# Designing a minibinder for ribosome-binding factor A

Target, ribosome-binding factor A (Terrabacteria group): MPSHKIAKISSDIARVISEILFEDARDEILKSITITGCKVARDLSYAKVYFTSLRDMDRKSLVKEVNEASSFIRGEVANRLDLRHTPILEFVYDESIEYAKNIEDIIKEIHEGD

Starting binder: SREYERKLDEFGYRWRKLIVRAQRADNDAVAEKAYALLRAVINGDLGVDEGLRRIAELEAEAERAERQ

The two are predicted to dock like this:
């Protein structure tokens, strides 16, 4: 699939998931997360969905809970986007953005990412 | 502190509401500014009080754009 189409599909999926979480989630944890991006495989089989949280929560528990809702969210994506195939969603924490880190830890991450 | 946490929860809620609003209106200018603001608050470049002031400005900008 052309890279321009993949970039648009990735953007559309991220936007639609943000809407689903804000509108349809009843779970306080799901209501509190923020989608920061999405990377979609060229054949639409799979998407990594990046997220963060402003709340200071155990990251492993957060990722587990969000992914337990993956099939529900995928179904809602399929209802809202006219895709040839709706990818399987894996939610991953956005490691480039961490709410709980102090300034020194944030600076170290920026320098290491250079 | 309890006051800081309350303000942060308020910022988070208003931010998530704003991004949905901007995306539905195809308001790329507000959406881009909203993400930049989120990064600045998360990274500690802006305090939560400044974050709340700036989210209010973006809410007003979105409202103005929608009234056109």
């Amino acid at each position: 699939m052309p890279s321009h189409k993949i970039a648009k599909i990735s953007s559309d999926i991220a936007r639609v998931i943000s809407e689903i979480l804000f509108e349809d989630a009843r779970d306080e944890i799901l209501k509190s997360i923020t989608i920061t991006g999405c990377k979609v495989a060229r054949d639409l089989s799979y998407a990594k969905v990046y997220f963060t949280s402003l709340r200071d929560m155990d990251r492993k528990s957060l990722v587990k809970e969000v992914n337990e809702a993956s099939s529900f969210i995928r179904g809602e994506v399929a209802n809202r986007l006219d895709l040839r195939h709706t990818p399987i969603l894996e939610f991953v924490y956005d490691e480039s953005i961490e709410y709980a880190k102090n300034i020194e830890d944030i600076i170290k991450e920026i320098h290491e990412g250079d | 502190s309890r006051e800081y946490e309350r303000k942060l929860d308020e910022f988070g809620y208003r931010w998530r509401k704003l991004i949905v609003r901007a995306q539905r209106a195809d308001n790329d200018a507000v959406a881009e500014k909203a993400y930049a603001l989120l990064r600045a608050v998360i990274n500690g470049d802006l305090g939560v009080d400044e974050g709340l002031r700036r989210i209010a400005e973006l809410e007003a900008e979105a409202e103005r754009a929608e009234r056109q």

Every structure and binding outcome here is computed, and none comes from a measurement.

## Step 1

Is binding diminished when L8V/V20E is made in the starting binder, our first template?

Prediction: Yes, greatly, and no reliable pose emerges. In the template's first helix, L8 rests on target L54 and V20 on target E19 and F22. Glutamate may repel E19, while the shorter valine may fall short of L54.

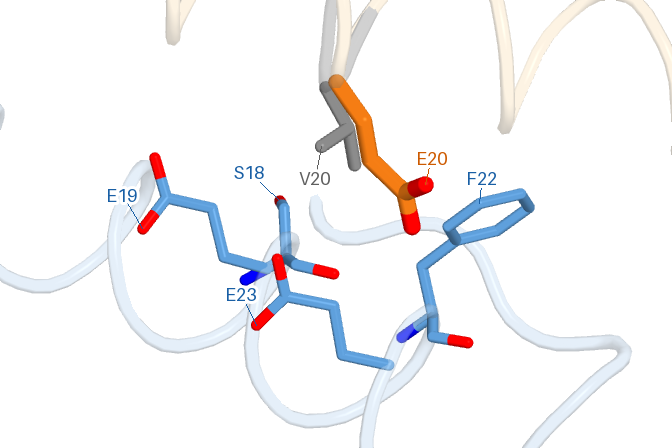
V20E overlaid on the template's pose near target E19 and F22, with the old side chain gray, the new one orange and target residues blue. The close-ups each come from a single predicted structure, whose polar contacts are dashed; the discussion ignores those that don't recur across predictions.

## Step 2

What is the net effect of V20A/Q23H/N43Q on binding?

Prediction: A large loss, with no dependable pose. Alanine offers less surface to target E19 and F22, and histidine replaces a glutamine lying against target R15. Binder N43 has no stable contact to lose, so the first two edits are likelier causes.

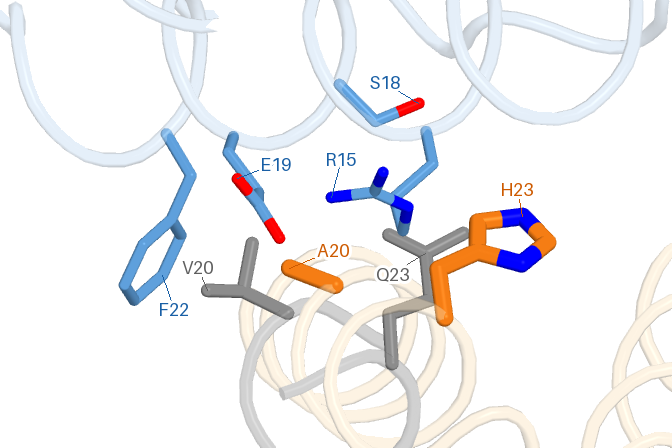
V20A/Q23H with target R15, S18, E19 and F22.

## Step 3

True or false: D9Y changes binding very little.

Prediction: False; binding deteriorates sharply, and the binder cannot be placed reliably. Binder D9, on the first helix, only grazes target R55. Its negative charge may matter, but so faint a contact hardly explains the loss.

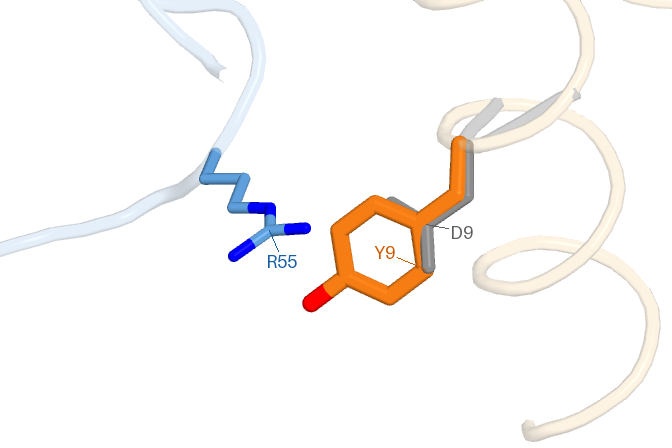
D9Y overlaid on the template's pose near target R55.

## Step 4

With a budget only for variants that improve binding, does Q23L/G51A qualify?

Prediction: It qualifies; binding goes up, and this becomes the template. Leucine keeps glutamine's contact with target R15 and may better suit arginine's hydrocarbon stem. Binder A51, in the third helix, makes no lasting contact but could steady the fold. Binder V20 gains target S18 and binder R24 packs against target E19, while binder I42 loses target L54.

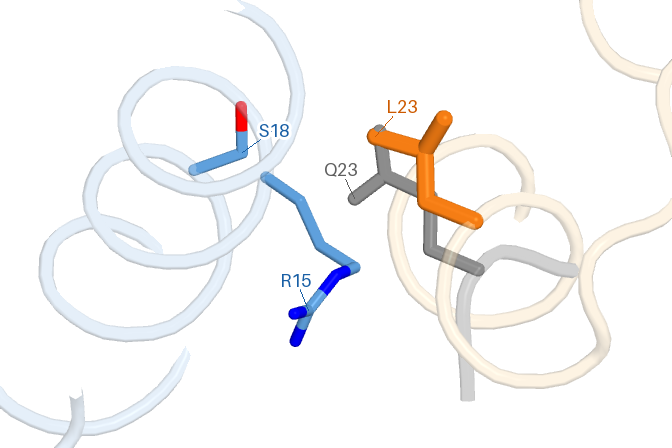
Q23L with target R15 and S18.

## Step 5

Suppose Y35F/R39A/G44K were present. Would the binder become poorer?

Prediction: No, better, and all three edits join the template. On the second helix, Y35 only brushes target I35 and T36, whereas phenylalanine settles against T36, perhaps helped by shedding the hydroxyl. Alanine keeps R39's contact with target I97, and loop position 44 stays clear of the target. Binder N43 gains a hydrogen bond to the I97 backbone. No single edit can claim the improvement.

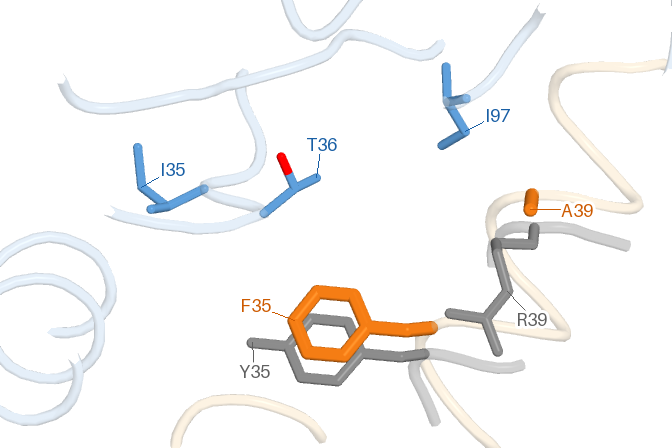
Y35F/R39A with target I35, T36 and I97.

## Step 6

Would the F11I/I42T variant outcompete the template?

Prediction: No, it would plausibly lose by far, and its pose is uncertain. Binder F11 covers target L54, and binder I42 meets target T52 and I97. Both replacements are smaller and threonine is more polar, so the pair probably weakens hydrophobic packing.

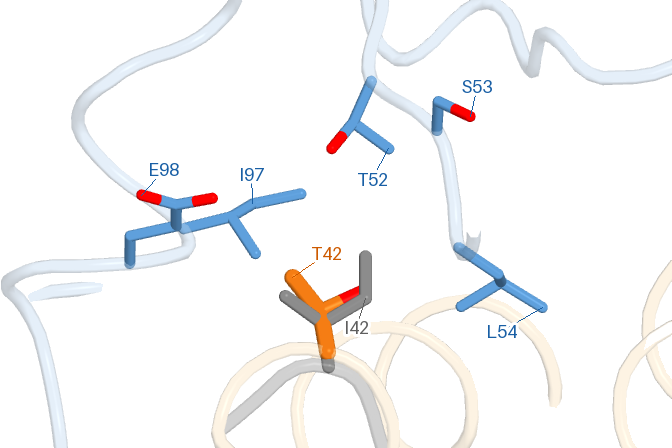
I42T with target T52, L54 and I97.

## Step 7

Is binding diminished in the R16L/L23A/A39Y variant?

Prediction: Yes, severely, leaving no trustworthy pose. Binder R16 lies against target F22 and S32 and hydrogen-bonds to the target K31 backbone, which leucine's side chain cannot do. Alanine also offers less to target R15, and tyrosine may crowd target I97.

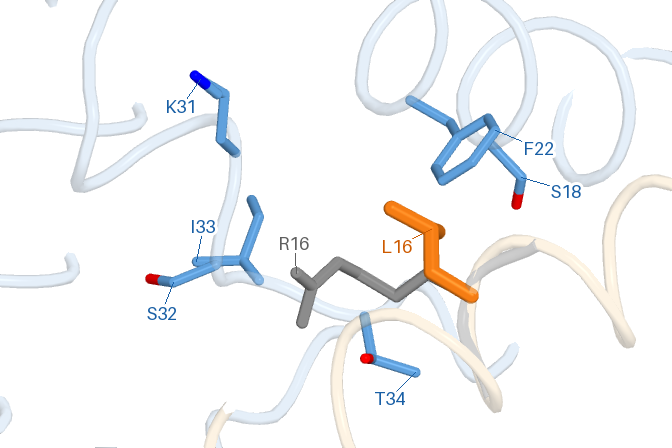
R16L overlaid on the template's pose near target F22, K31 and S32.

## Step 8

What is the net effect of N43S on binding?

Prediction: A net loss. Binder N43 hydrogen-bonds to the target I97 backbone and rests against target K101. Serine merely brushes I97, probably being too short to keep the bond, and binder A39 loses its I97 contact too.

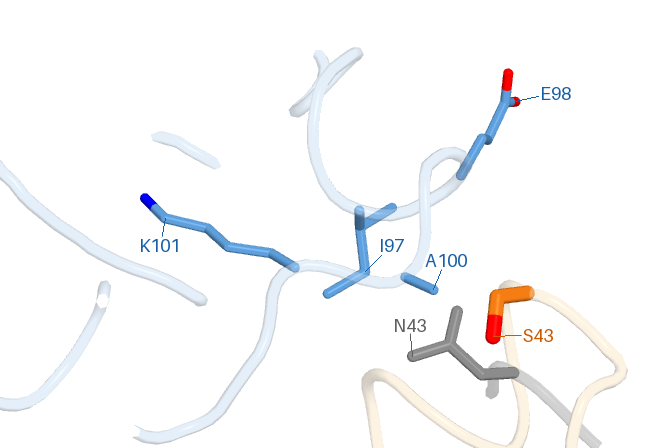
N43S with target I97 and K101.

## Step 9

True or false: E5Q changes binding very little.

Prediction: False; binding improves, and the template takes up Q5. The edit removes a negative charge from the first helix, but neither side chain steadily touches the target. Binder R16 adds packing against target K31, while binder I42 loses target I97. These shifts do not clearly explain the gain.

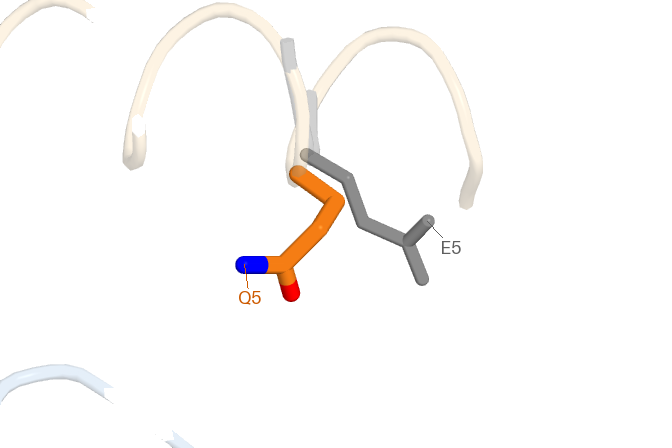
E5Q, with no target residue close enough to draw.

## Step 10

If only improvements are worth paying for, does F11Y qualify?

Prediction: It doesn't; binding drops steeply, with no convincing pose. Binder F11 sits on target L54, and tyrosine adds just a hydroxyl. That polar group may be poorly accommodated beside a hydrophobic leucine.

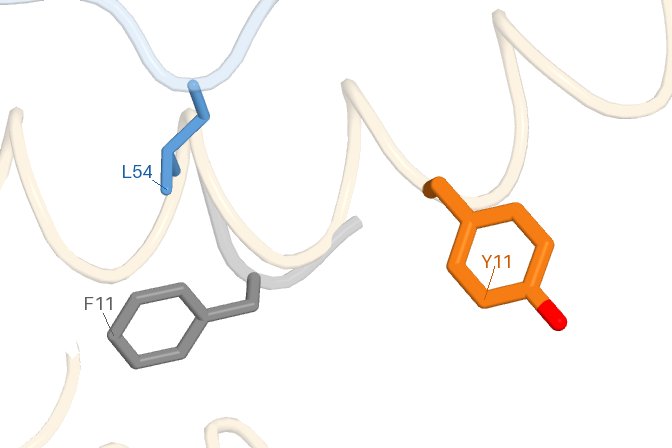
F11Y overlaid on the template's pose near target L54.

## Step 11

Suppose the template carried L8F/R16K/A39S. Would it become a poorer binder?

Prediction: Yes, much poorer, and the pose is unresolved. Lysine keeps the charge of binder R16 but lacks its flat, hydrogen-bonding guanidinium group for the site at target F22, K31 and S32. Added bulk at target L54 from phenylalanine, or polarity at target I97 from serine, could also be responsible.

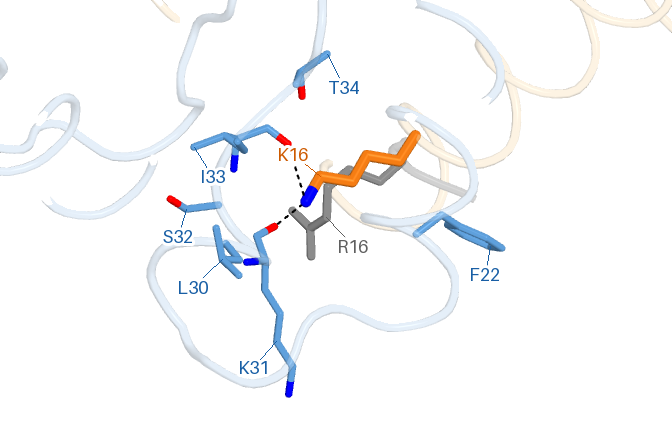
R16K with target F22, K31 and S32.

## Step 12

Would R16Q/L38F/A39D outcompete the template?

Prediction: No, it would plausibly fall far behind, with no credible pose. Glutamine has less reach than arginine toward the target K31 backbone. Phenylalanine may overfill the space binder L38 occupies among target T34, L54 and I97, and aspartate brings charge beside hydrophobic I97.

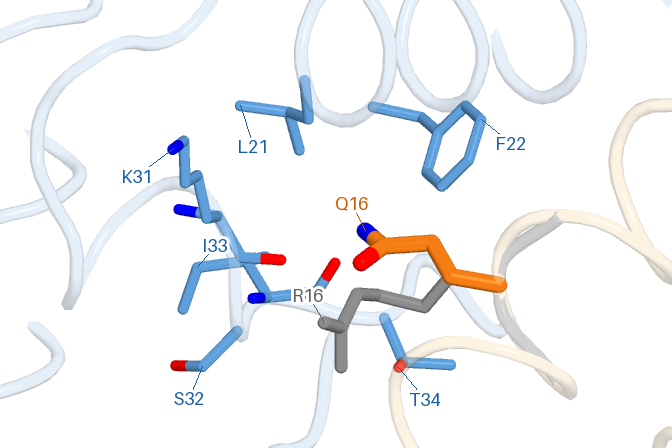
R16Q overlaid on the template's pose near target F22, K31 and S32.

## Step 13

Is binding diminished in the W15I/R54Q/I55V variant?

Prediction: No, it is greatly enhanced, making this the template. Binder W15 leans on target T34, a contact isoleucine gives up. Binder positions 54 and 55, in the third helix, have no steady contact before or after. Binder F35 now reaches T34, and binder I42 regains target L54. Removing tryptophan's bulk may let the second helix seat better, though the edits are not tested separately.

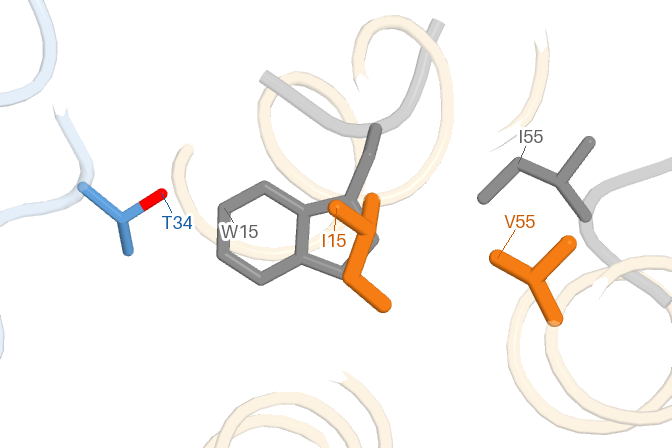
W15I/I55V with target T34.

## Step 14

What is the net effect of R16L alone?

Prediction: A large loss, and the binder finds no reliable placement. Arginine both packs against target F22, K31 and S32 and bonds to the K31 backbone. With this edit isolated, a purely hydrophobic side chain appears insufficient here.

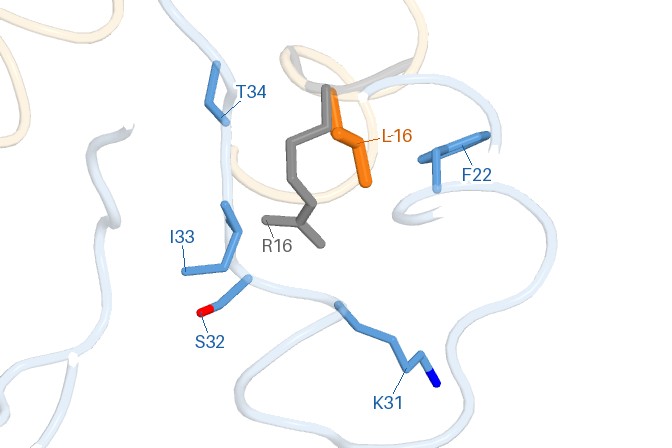
R16L overlaid on the template's pose near target F22, K31 and S32.

## Step 15

True or false: R24L changes binding very little.

Prediction: False; binding deteriorates badly. Binder R24, on the first helix, forms salt bridges with target E19 and E23. Leucine packs against target R15 and E19 but forms neither bridge, and binder V20 loses E19. Hydrophobic contact seems a poor substitute for charge pairing here.

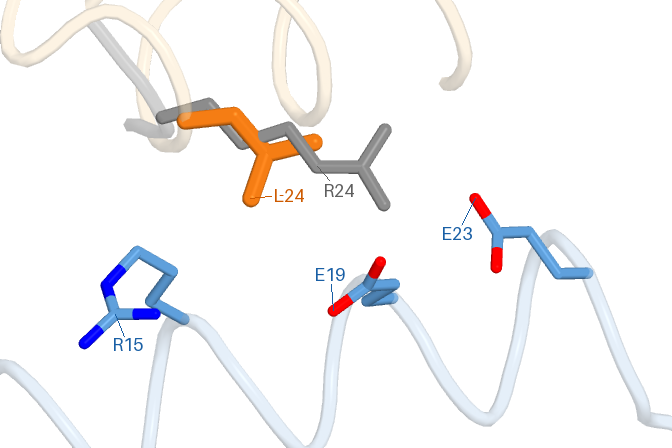
R24L with target R15, E19 and E23.

## Step 16

On a budget reserved for improvements, does L23A/R24D/F35L qualify?

Prediction: It doesn't; binding goes far down, and the pose shifts. Alanine still meets target R15, but aspartate replaces the salt bridges with a like charge near target E19, probably repelling it. Leucine only skims target T34, I35 and T36, where phenylalanine packs against both threonines.

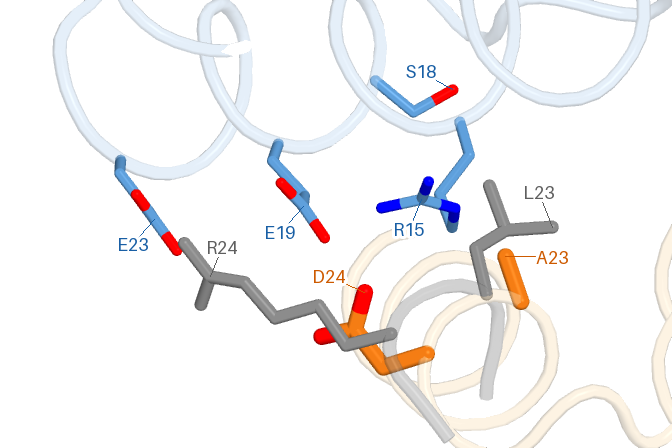
L23A/R24D with target R15, E19 and E23.

## The resulting design

The best design is the Step 13 template, carrying E5Q/W15I/Q23L/Y35F/R39A/G44K/G51A/R54Q/I55V. It has a confidently modelled interface and is predicted to bind far better than the starting binder.

Final binder: SREYQRKLDEFGYRIRKLIVRALRADNDAVAEKAFALLAAVINKDLGVDEALRQVAELEAEAERAERQ

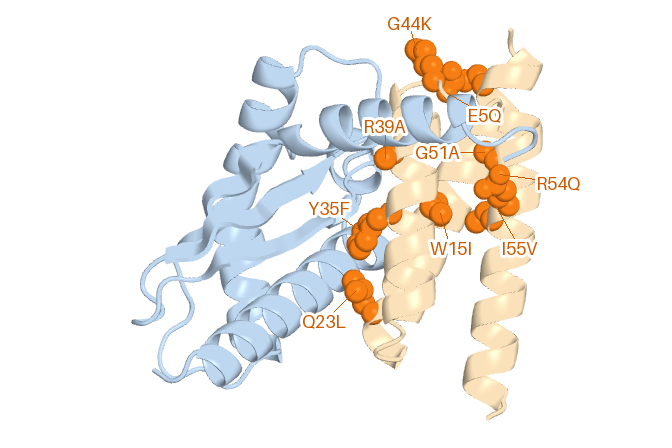
The final complex, with the target pale blue, the binder pale orange and side chains that differ from the start as orange spheres.

## What this target wants

On the binder's first helix, the predictions favor arginine at 16 for the target K31 backbone and at 24 for target E19 and E23. Binder Y13, K17 and V20 join R16 around target F22, while leucine at 23 covers target R15.

The models also favor nonpolar packing on target L54, supplied by binder F11, L38, V41 and I42. Binder F35 covers target T34 and T36, A39 fits against target I97, and N43 bonds to that residue's backbone.

Single edits argue against leucine at binder position 16 or 24, tyrosine at 9 or 11, and serine at 43. Evidence from combined edits is less certain, but suggests avoiding acidic side chains near target E19, shrinking V20 or I42, and keeping a bulky tryptophan at binder position 15.